# Mutating a minibinder against an OmpA-like domain

The starting design is a 63-residue minibinder modelled against an OmpA-like domain-containing protein from Pasteurellaceae.

Target: MIKNLAKLTAVAATSMMLAGCFSAKSINLDAPAPAVAPAPAKPAKEYTLSGDFLFDFDKSNLSAQGKSTLNRIAQELKAAGSSKVVVTGYTDRLGSAAYNLKLSQERANTAKAYLQAQGVKAKISAVGRGKANQVKACNGVSGDALKACLKPNRRVHIKAN

Starting design: NYRLYFLTEPENDEIKEKMIEAFEEAIEFLDEEDDDDDEGEPNLISVEIDGKDYYMMFERVAA

The two are predicted to dock like this:
């Protein structure tokens, strides 16, 4: 961590770090008591969606069922008044890490764009994590059975306040 | 802790600050369930600022 991004450490460069607007960004402070938002935010909404269901096979284009599901989620987010949304794409471990990273990012972006087109006004970030955080290892499985076993890893998370 | 890289170059310091803020907000949503075994793995994030998409890469680093 020698090379912080200059902006993150620039906050530490002046006594103005004591001003409230950057104090929540003191990343070099040890684990202070978790500085949870000053007021308890609305309960987080969380959705885990199958990538195979949301997208056309091996692509980042939404399927018809994917659009229908995201329509319902968009309505729920608008009704809840969500102000922040994070969409995270994950893949299985098959294929190259670079390919999976790109695919997961494209899928997250596609879902983000669709939610926005459906009127979600929240700030939406799209995150591609590739083969990170595998939820099912499927050790000792090969061939078509392996591809099927790894399905739970091919997913999109949507998390909102 | 994270290391952040700009893949889309910010046009000015204001945009750079907005990119960093958006990244830090998104990470707070992610950290609750993270698998620490993924240190050093690259991740991509895009945020929209003033109608334009900005891309960054980040990786988890050892505490």
């Amino acid at each position: 961590m020698i090379k912080n991004l200059a902006k993150l450490t620039a906050v530490a460069a002046t006594s103005m770090m004591l001003a409230g607007c950057f104090s929540a960004k003191s990343i070099n402070l040890d684990a202070p008591a978790p500085a949870v938002a000053p007021a308890p935010a609305k309960p987080a909404k969380e959705y885990t969606l199958s990538g195979d269901f949301l997208f056309d096979f091996d692509k980042s284009n939404l399927s018809a069922q994917g659009k229908s599901t995201l329509n319902r989620i968009a309505q729920e987010l608008k009704a809840a008044g969500s102000s922040k949304v994070v969409v995270t794409g994950y893949t299985d471990r098959l294929g190259s890490a670079a390919y999976n990273l790109k695919l997961s990012q494209e899928r997250a972006n596609t879902a983000k764009a669709y939610l926005q087109a459906q009127g979600v006004k929240a700030k939406i970030s799209a995150v591609g994590r590739g083969k990170a955080n595998q939820v099912k290892a499927c050790n000792g499985v090969s061939g078509d059975a392996l591809k099927a076993c790894l399905k739970p890893n091919r997913r999109v998370h949507i998390k909102a306040n | 802790n994270y290391r952040l890289y700009f893949l889309t170059e910010p046009e000015n310091d204001e945009i750079k600050e907005k990119m960093i803020e958006a990244f830090e907000e998104a990470i707070e949503f992610l950290d609750e369930e993270d698998d620490d075994d993924d240190e050093g793995e690259p991740n991509l994030i895009s945020v929209e600022i003033d109608g334009k998409d900005y891309y960054m890469m980040f990786e988890r680093v050892a505490a």

The binder's second strand pairs with the target's strand at Ala126 and Gly128, while its helix lies across the neighbouring sheet. All structures and effects described here are computed, not measured. Each mutant is made from the running best and compared with it.

## 1. Asp13→Glu

Binder Asp13, in the helix, has no lasting target contact. When Asp13→Glu is introduced, predicted binding is essentially unchanged. The binder shifts, but glutamate finds no partner either. Aspartate stays.

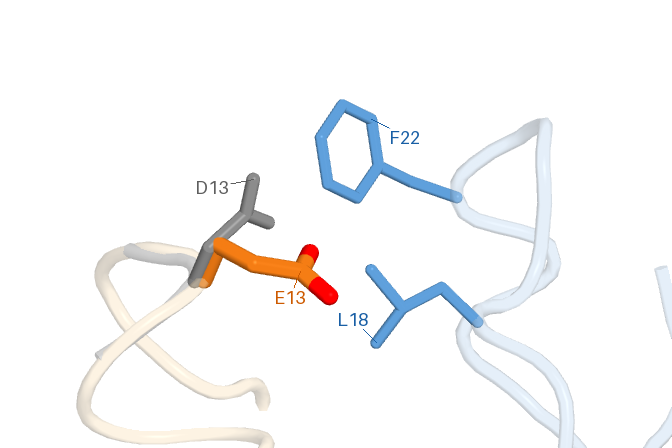
Asp13→Glu near target Leu18 and Phe22, with the old side chain gray, the new one orange and target residues blue. Here and below, any dashes link polar atoms that lie close in one sampled model; the text follows the consensus of the predictions, so the two can differ.

## 2. Ile45→Asn

Binder Ile45, in the second strand, rests against target Val127. This mutant is predicted to bind far more weakly. No reliable bound arrangement emerges, probably because a polar amide replaces a hydrophobic, strand-favoring side chain where the sheets join. Isoleucine stays.

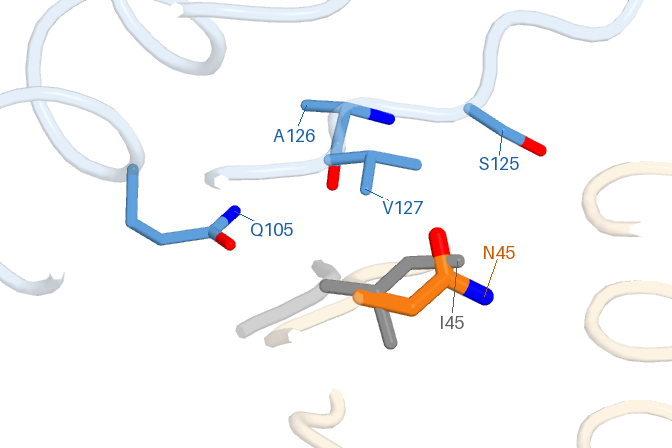
Ile45→Asn with target Ser125, Ala126 and Val127.

## 3. Ala26→Ser

Binder Ala26, in the helix, only grazes target Val86 and Ser125. If it becomes serine, the binder is expected to bind better. The added hydroxyl hydrogen-bonds to target Lys84 and Ser125, apparently satisfying polar neighbours with little extra bulk. Ser26 is carried forward.

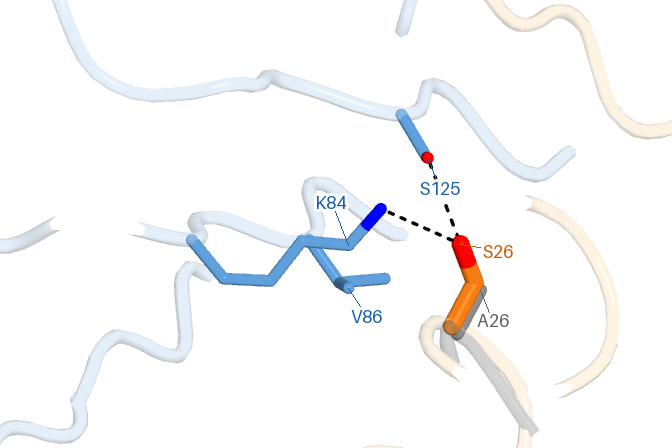
Ala26→Ser with target Lys84, Val86 and Ser125.

## 4. Leu44→Tyr and Glu48→Lys

Binder Leu44 touches target Leu101 and Gln105 and pairs its backbone with Gly128, while binder Glu48 hydrogen-bonds to target Gln116. The prediction for the pair: a much worse binder.

In a displaced complex, tyrosine meets target Leu18 and Leu101 and bonds to Arg129, and lysine lies against target Gln105. Losing the original strand pairing and the Gln116 bond plausibly outweighs these contacts, though neither mutation can be blamed alone. Both are dropped.

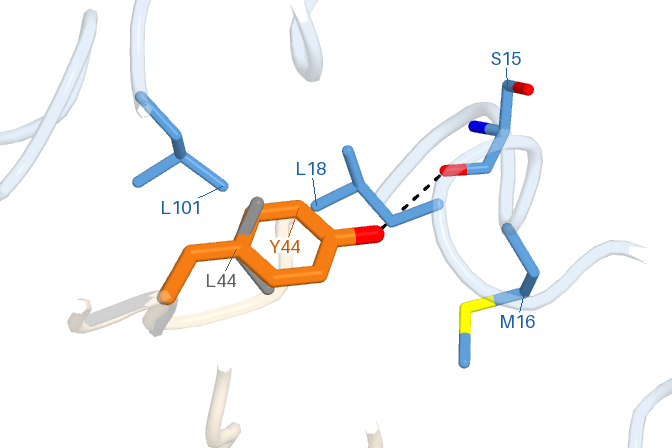
Leu44→Tyr with target Leu18 and Leu101.

## 5. Ser26→Val

Binder Ser26 hydrogen-bonds to target Lys84 and Ser125. When valine is introduced, modelled binding weakens. The binder moves, and valine sits against target Val86 and Val127. Serine beats both alanine and valine, suggesting that its hydrogen bonds are worth more here than hydrophobic contact. Serine stays.

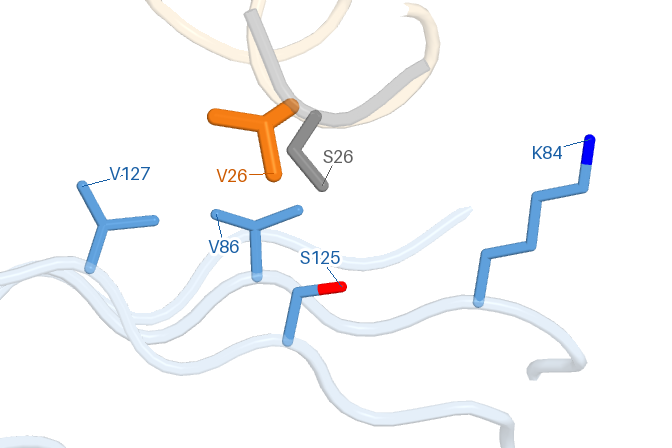
Ser26→Val with target Lys84, Val86, Ser125 and Val127.

## 6. Leu30→Glu and Asp31→Glu

In the binder's helix, Leu30 brushes target Val86 and Thr88, and Asp31 forms a salt bridge with target Lys159. Together these mutations reduce predicted binding.

The binder repositions, with Glu30 reaching target Arg129 and Asn133 and Glu31 left without a partner. Binder Phe29 loses its backbone bond to target Lys159. The new polar contacts seem not to repay the losses, and the pair is dropped.

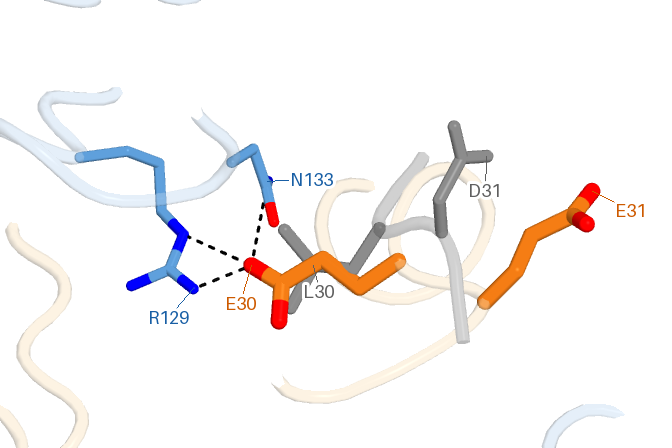
Leu30→Glu and Asp31→Glu with target Arg129 and Asn133.

## 7. Asp31→Glu

Binder Asp31 pairs with target Lys159. If it alone becomes glutamate, the binder is predicted to bind better.

As the complex adjusts, the longer side chain touches target Tyr90 and His157, hydrogen-bonds to Asn133 and forms a salt bridge with Arg155. Binder Leu30 gains target Val127, although Phe29 again loses its backbone bond. Extra reach probably helps, and the comparison implicates Leu30→Glu in the previous result. Glu31 is carried forward.

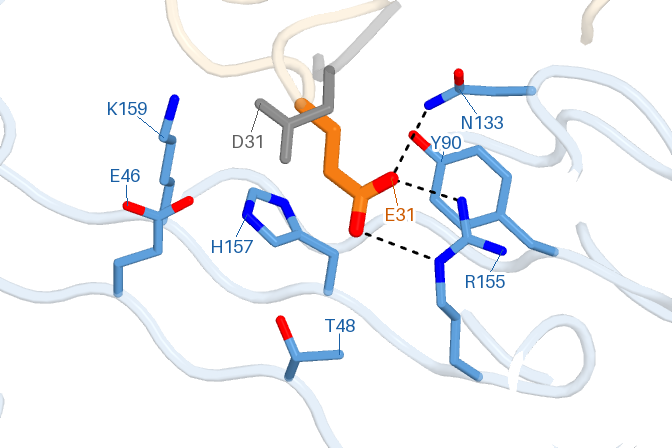
Asp31→Glu with target Tyr90, Asn133, Arg155 and His157.

## 8. Met57→Gln

Binder Met57, in the third strand, makes no consistent target contact. With glutamine: a far worse binder in the prediction. Glutamine also lacks a partner, but the binder resettles, gaining salt bridges along its helix and losing Ser26's hydrogen bonds. Any effect seems indirect, as contacts at position 57 do not explain it. Methionine stays.

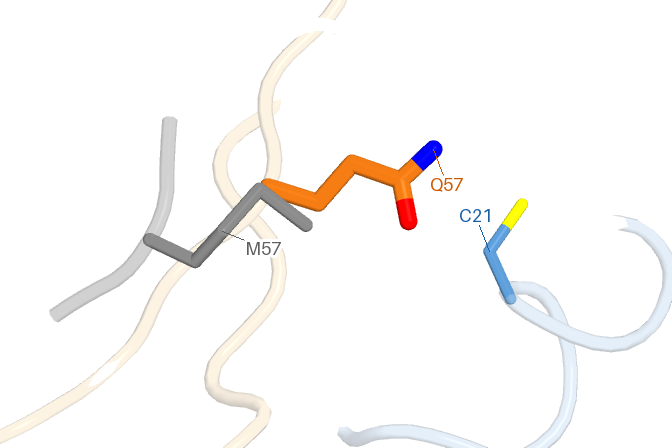
Met57→Gln near target Cys21.

## 9. Ala22→Met and Asp34→Met

Binder Ala22, in the helix, lightly touches target Lys84 and Ser125, and loop residue Asp34 currently has no stable partner. When both become methionine, predicted binding improves.

Met22 lies against target Lys123 and Met34 against target Arg129, whose long aliphatic stems may suit flexible hydrophobic neighbours. Binder Phe29 regains its backbone bond, while Glu31 leaves target Tyr90, Arg155 and His157. The credit cannot be divided, and both mutations are carried forward.

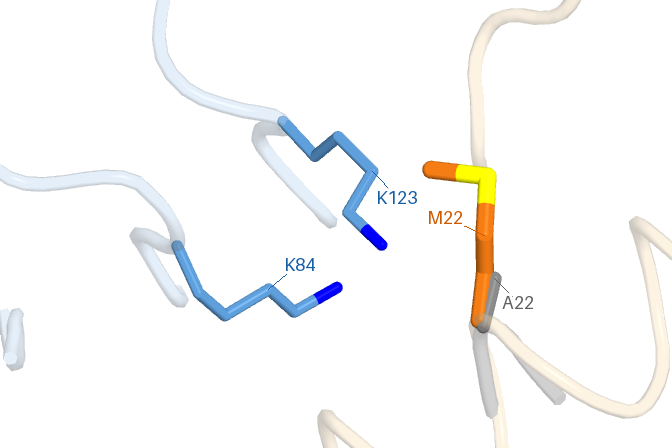
Ala22→Met with target Lys84 and Lys123.

## 10. Asp53→Gln

Binder Asp53, in the third strand, forms a salt bridge with target Lys112. Glutamine does essentially nothing to computed binding. It hydrogen-bonds to the same lysine, so a neutral polar partner appears sufficient. Aspartate stays.

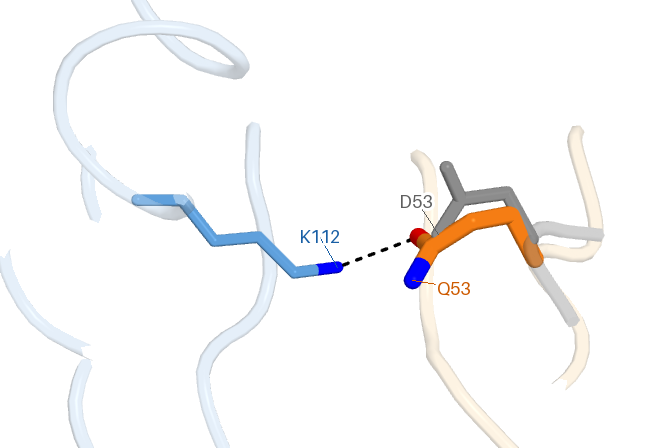
Asp53→Gln with target Lys112.

## 11. Phe29→Val

Binder Phe29 nestles among target Lys84, Val86, Lys159, Ala160 and Asn161, with a backbone bond to Lys159. If it becomes valine, binding is expected to be worse.

Valine keeps only Val86 and Lys159, including that bond. The binder slips, and its Glu33 loses bonds to target Asn133 and Lys159. Valine is probably too small to cover this patch, and phenylalanine stays.

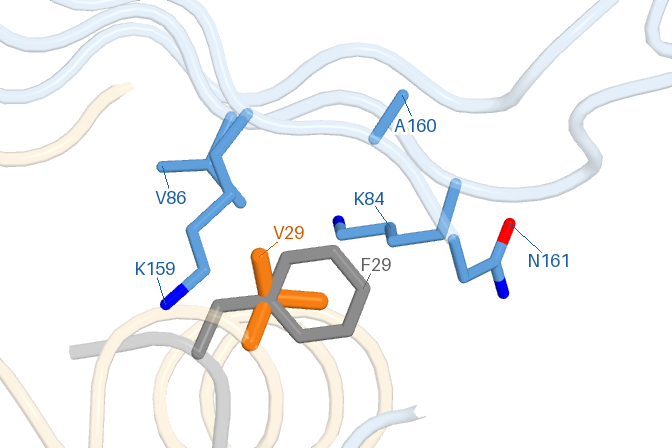
Phe29→Val with target Lys84, Val86, Lys159, Ala160 and Asn161.

## 12. Met57→Gln

Binder Met57 still has no regular partner in the running best, which now includes Met22 and Met34. Glutamine this time: no real change in predicted binding. It merely skims target Thr14. The earlier penalty therefore seems tied to that background or its modelled arrangement. Methionine stays.

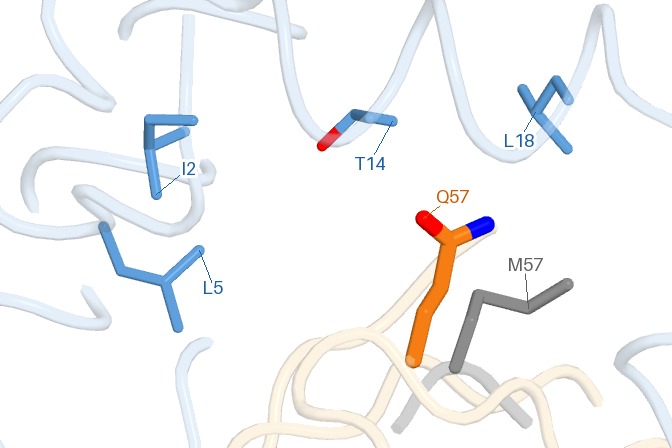
Met57→Gln with target Thr14 and Leu18.

## 13. Ile27→Leu and Asn43→Gln

Binder Ile27, in the helix, touches target Pro32, and binder Asn43, in the second strand, hydrogen-bonds to target Arg129. When both mutations are introduced, modelled binding weakens.

Leucine loses the proline, while glutamine keeps the arginine bond and also leans against that residue. The lost contact may matter, but the mutations are not separated. Both are dropped.

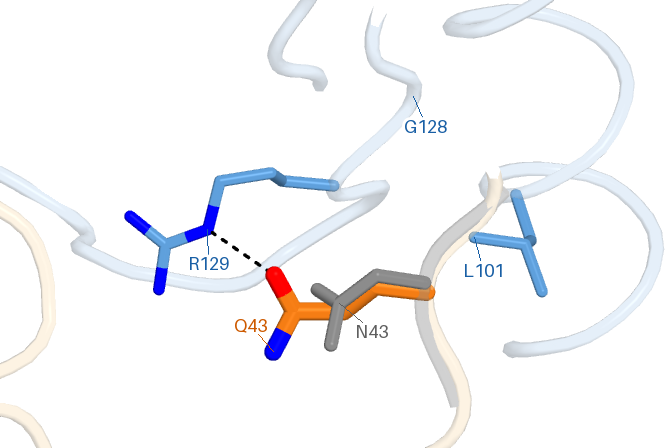
Asn43→Gln with target Leu101, Gly128 and Arg129.

## 14. Glu33→His

Binder Glu33, at the helix end, hydrogen-bonds to target Tyr90 and His157 and forms a salt bridge with Lys159, with backbone bonds to Arg129 and Asn133. Histidine sharply reduces predicted binding.

Only Asn133 remains in contact, and the binder shifts, losing first-strand contacts with target Lys25 and Ala31. A mostly neutral ring apparently cannot replace the carboxylate at the centre of this network. Glutamate stays.

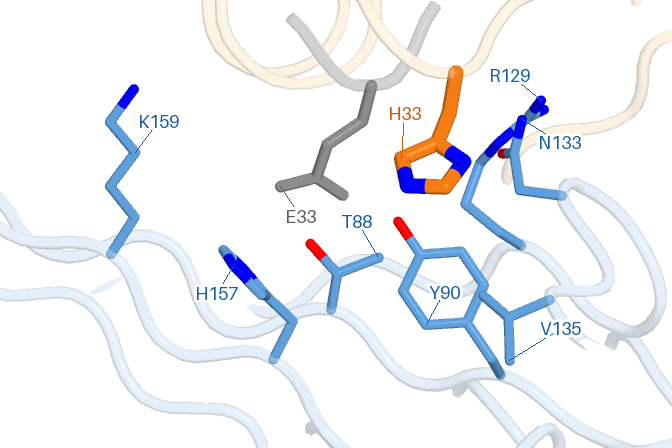
Glu33→His with target Tyr90, Asn133, His157 and Lys159.

## 15. Glu24→Arg and Asn43→Gln

Binder Glu24, in the helix, just reaches target Leu29, and binder Asn43 bonds to target Arg129. If both mutations are made, the binder is predicted to bind worse.

Arginine settles against Leu29 and glutamine retains Arg129, but binder Pro42 loses target Leu101. Asn43→Gln appears in both weakened pairs, making it suspect, though it is never tested alone. Neither mutation is kept.

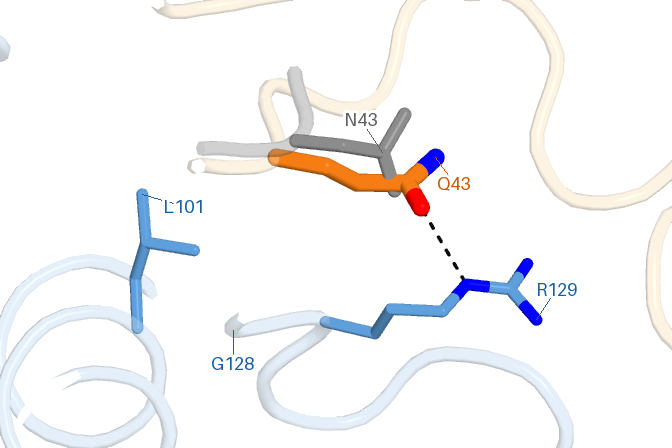
Asn43→Gln with target Leu101, Gly128 and Arg129.

## 16. Lys16→Arg

Binder Lys16, in the helix, has no persistent target contact. With arginine: about the same predicted binding. It preserves the charge and only grazes target Ile27, probably too little to matter. Lysine stays.

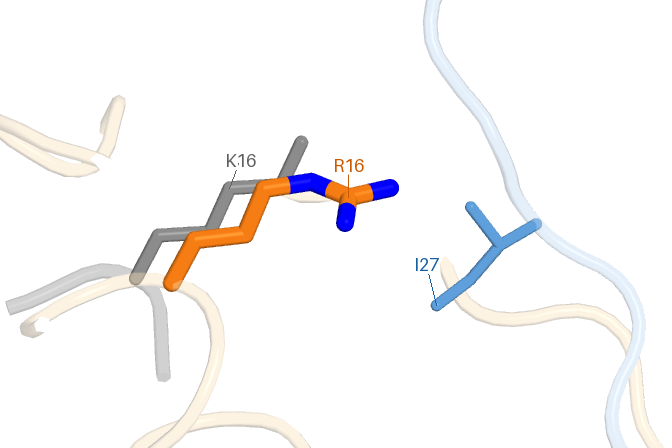
Lys16→Arg near target Ile27.

## The best design and what the target wants

Best design: NYRLYFLTEPENDEIKEKMIEMFEESIEFLEEEMDDDDEGEPNLISVEIDGKDYYMMFERVAA

It carries Ala22→Met, Ala26→Ser, Asp31→Glu and Asp34→Met. Its modelled interface is confident, and its predicted binding is far better than the start's. Its first strand also pairs with target Lys25, Ile27 and Leu29, and its Glu31 now rests against target Pro32.

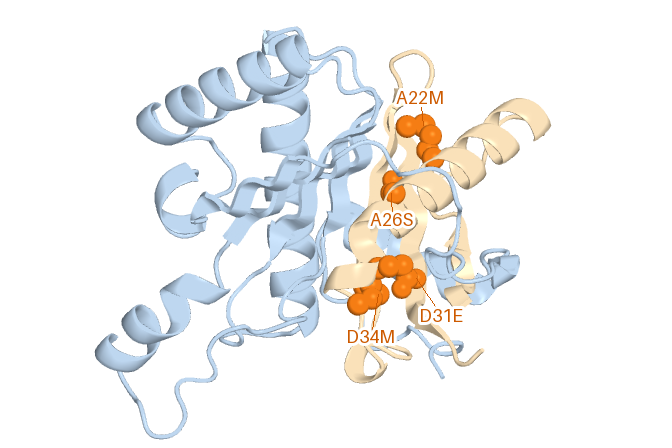
The whole final complex, with the target pale blue, the binder pale orange and side chains that differ from the start as orange spheres.

The predictions favor a second strand paired with target Ala126 and Gly128, with hydrophobic Ile45 against target Val127. Along the binder's helix, they favor small, polar Ser26 for target Lys84 and Ser125, aromatic Phe29 beside hydrophobic Leu30 over target Val86, and acidic Glu33 for target Tyr90, His157 and Lys159. Glutamate is preferred to aspartate at binder position 31, and Met22 and Met34 help as a pair against target Lys123 and Arg129.

Binder positions 13, 16 and 53 tolerate the similar side chains tried, while position 57 depends on context. The predictions argue against a polar residue at 45, valine at 26 or 29, glutamate at 30 and histidine at 33. They also disfavor the paired changes at 44 and 48, and both pairs containing Gln43.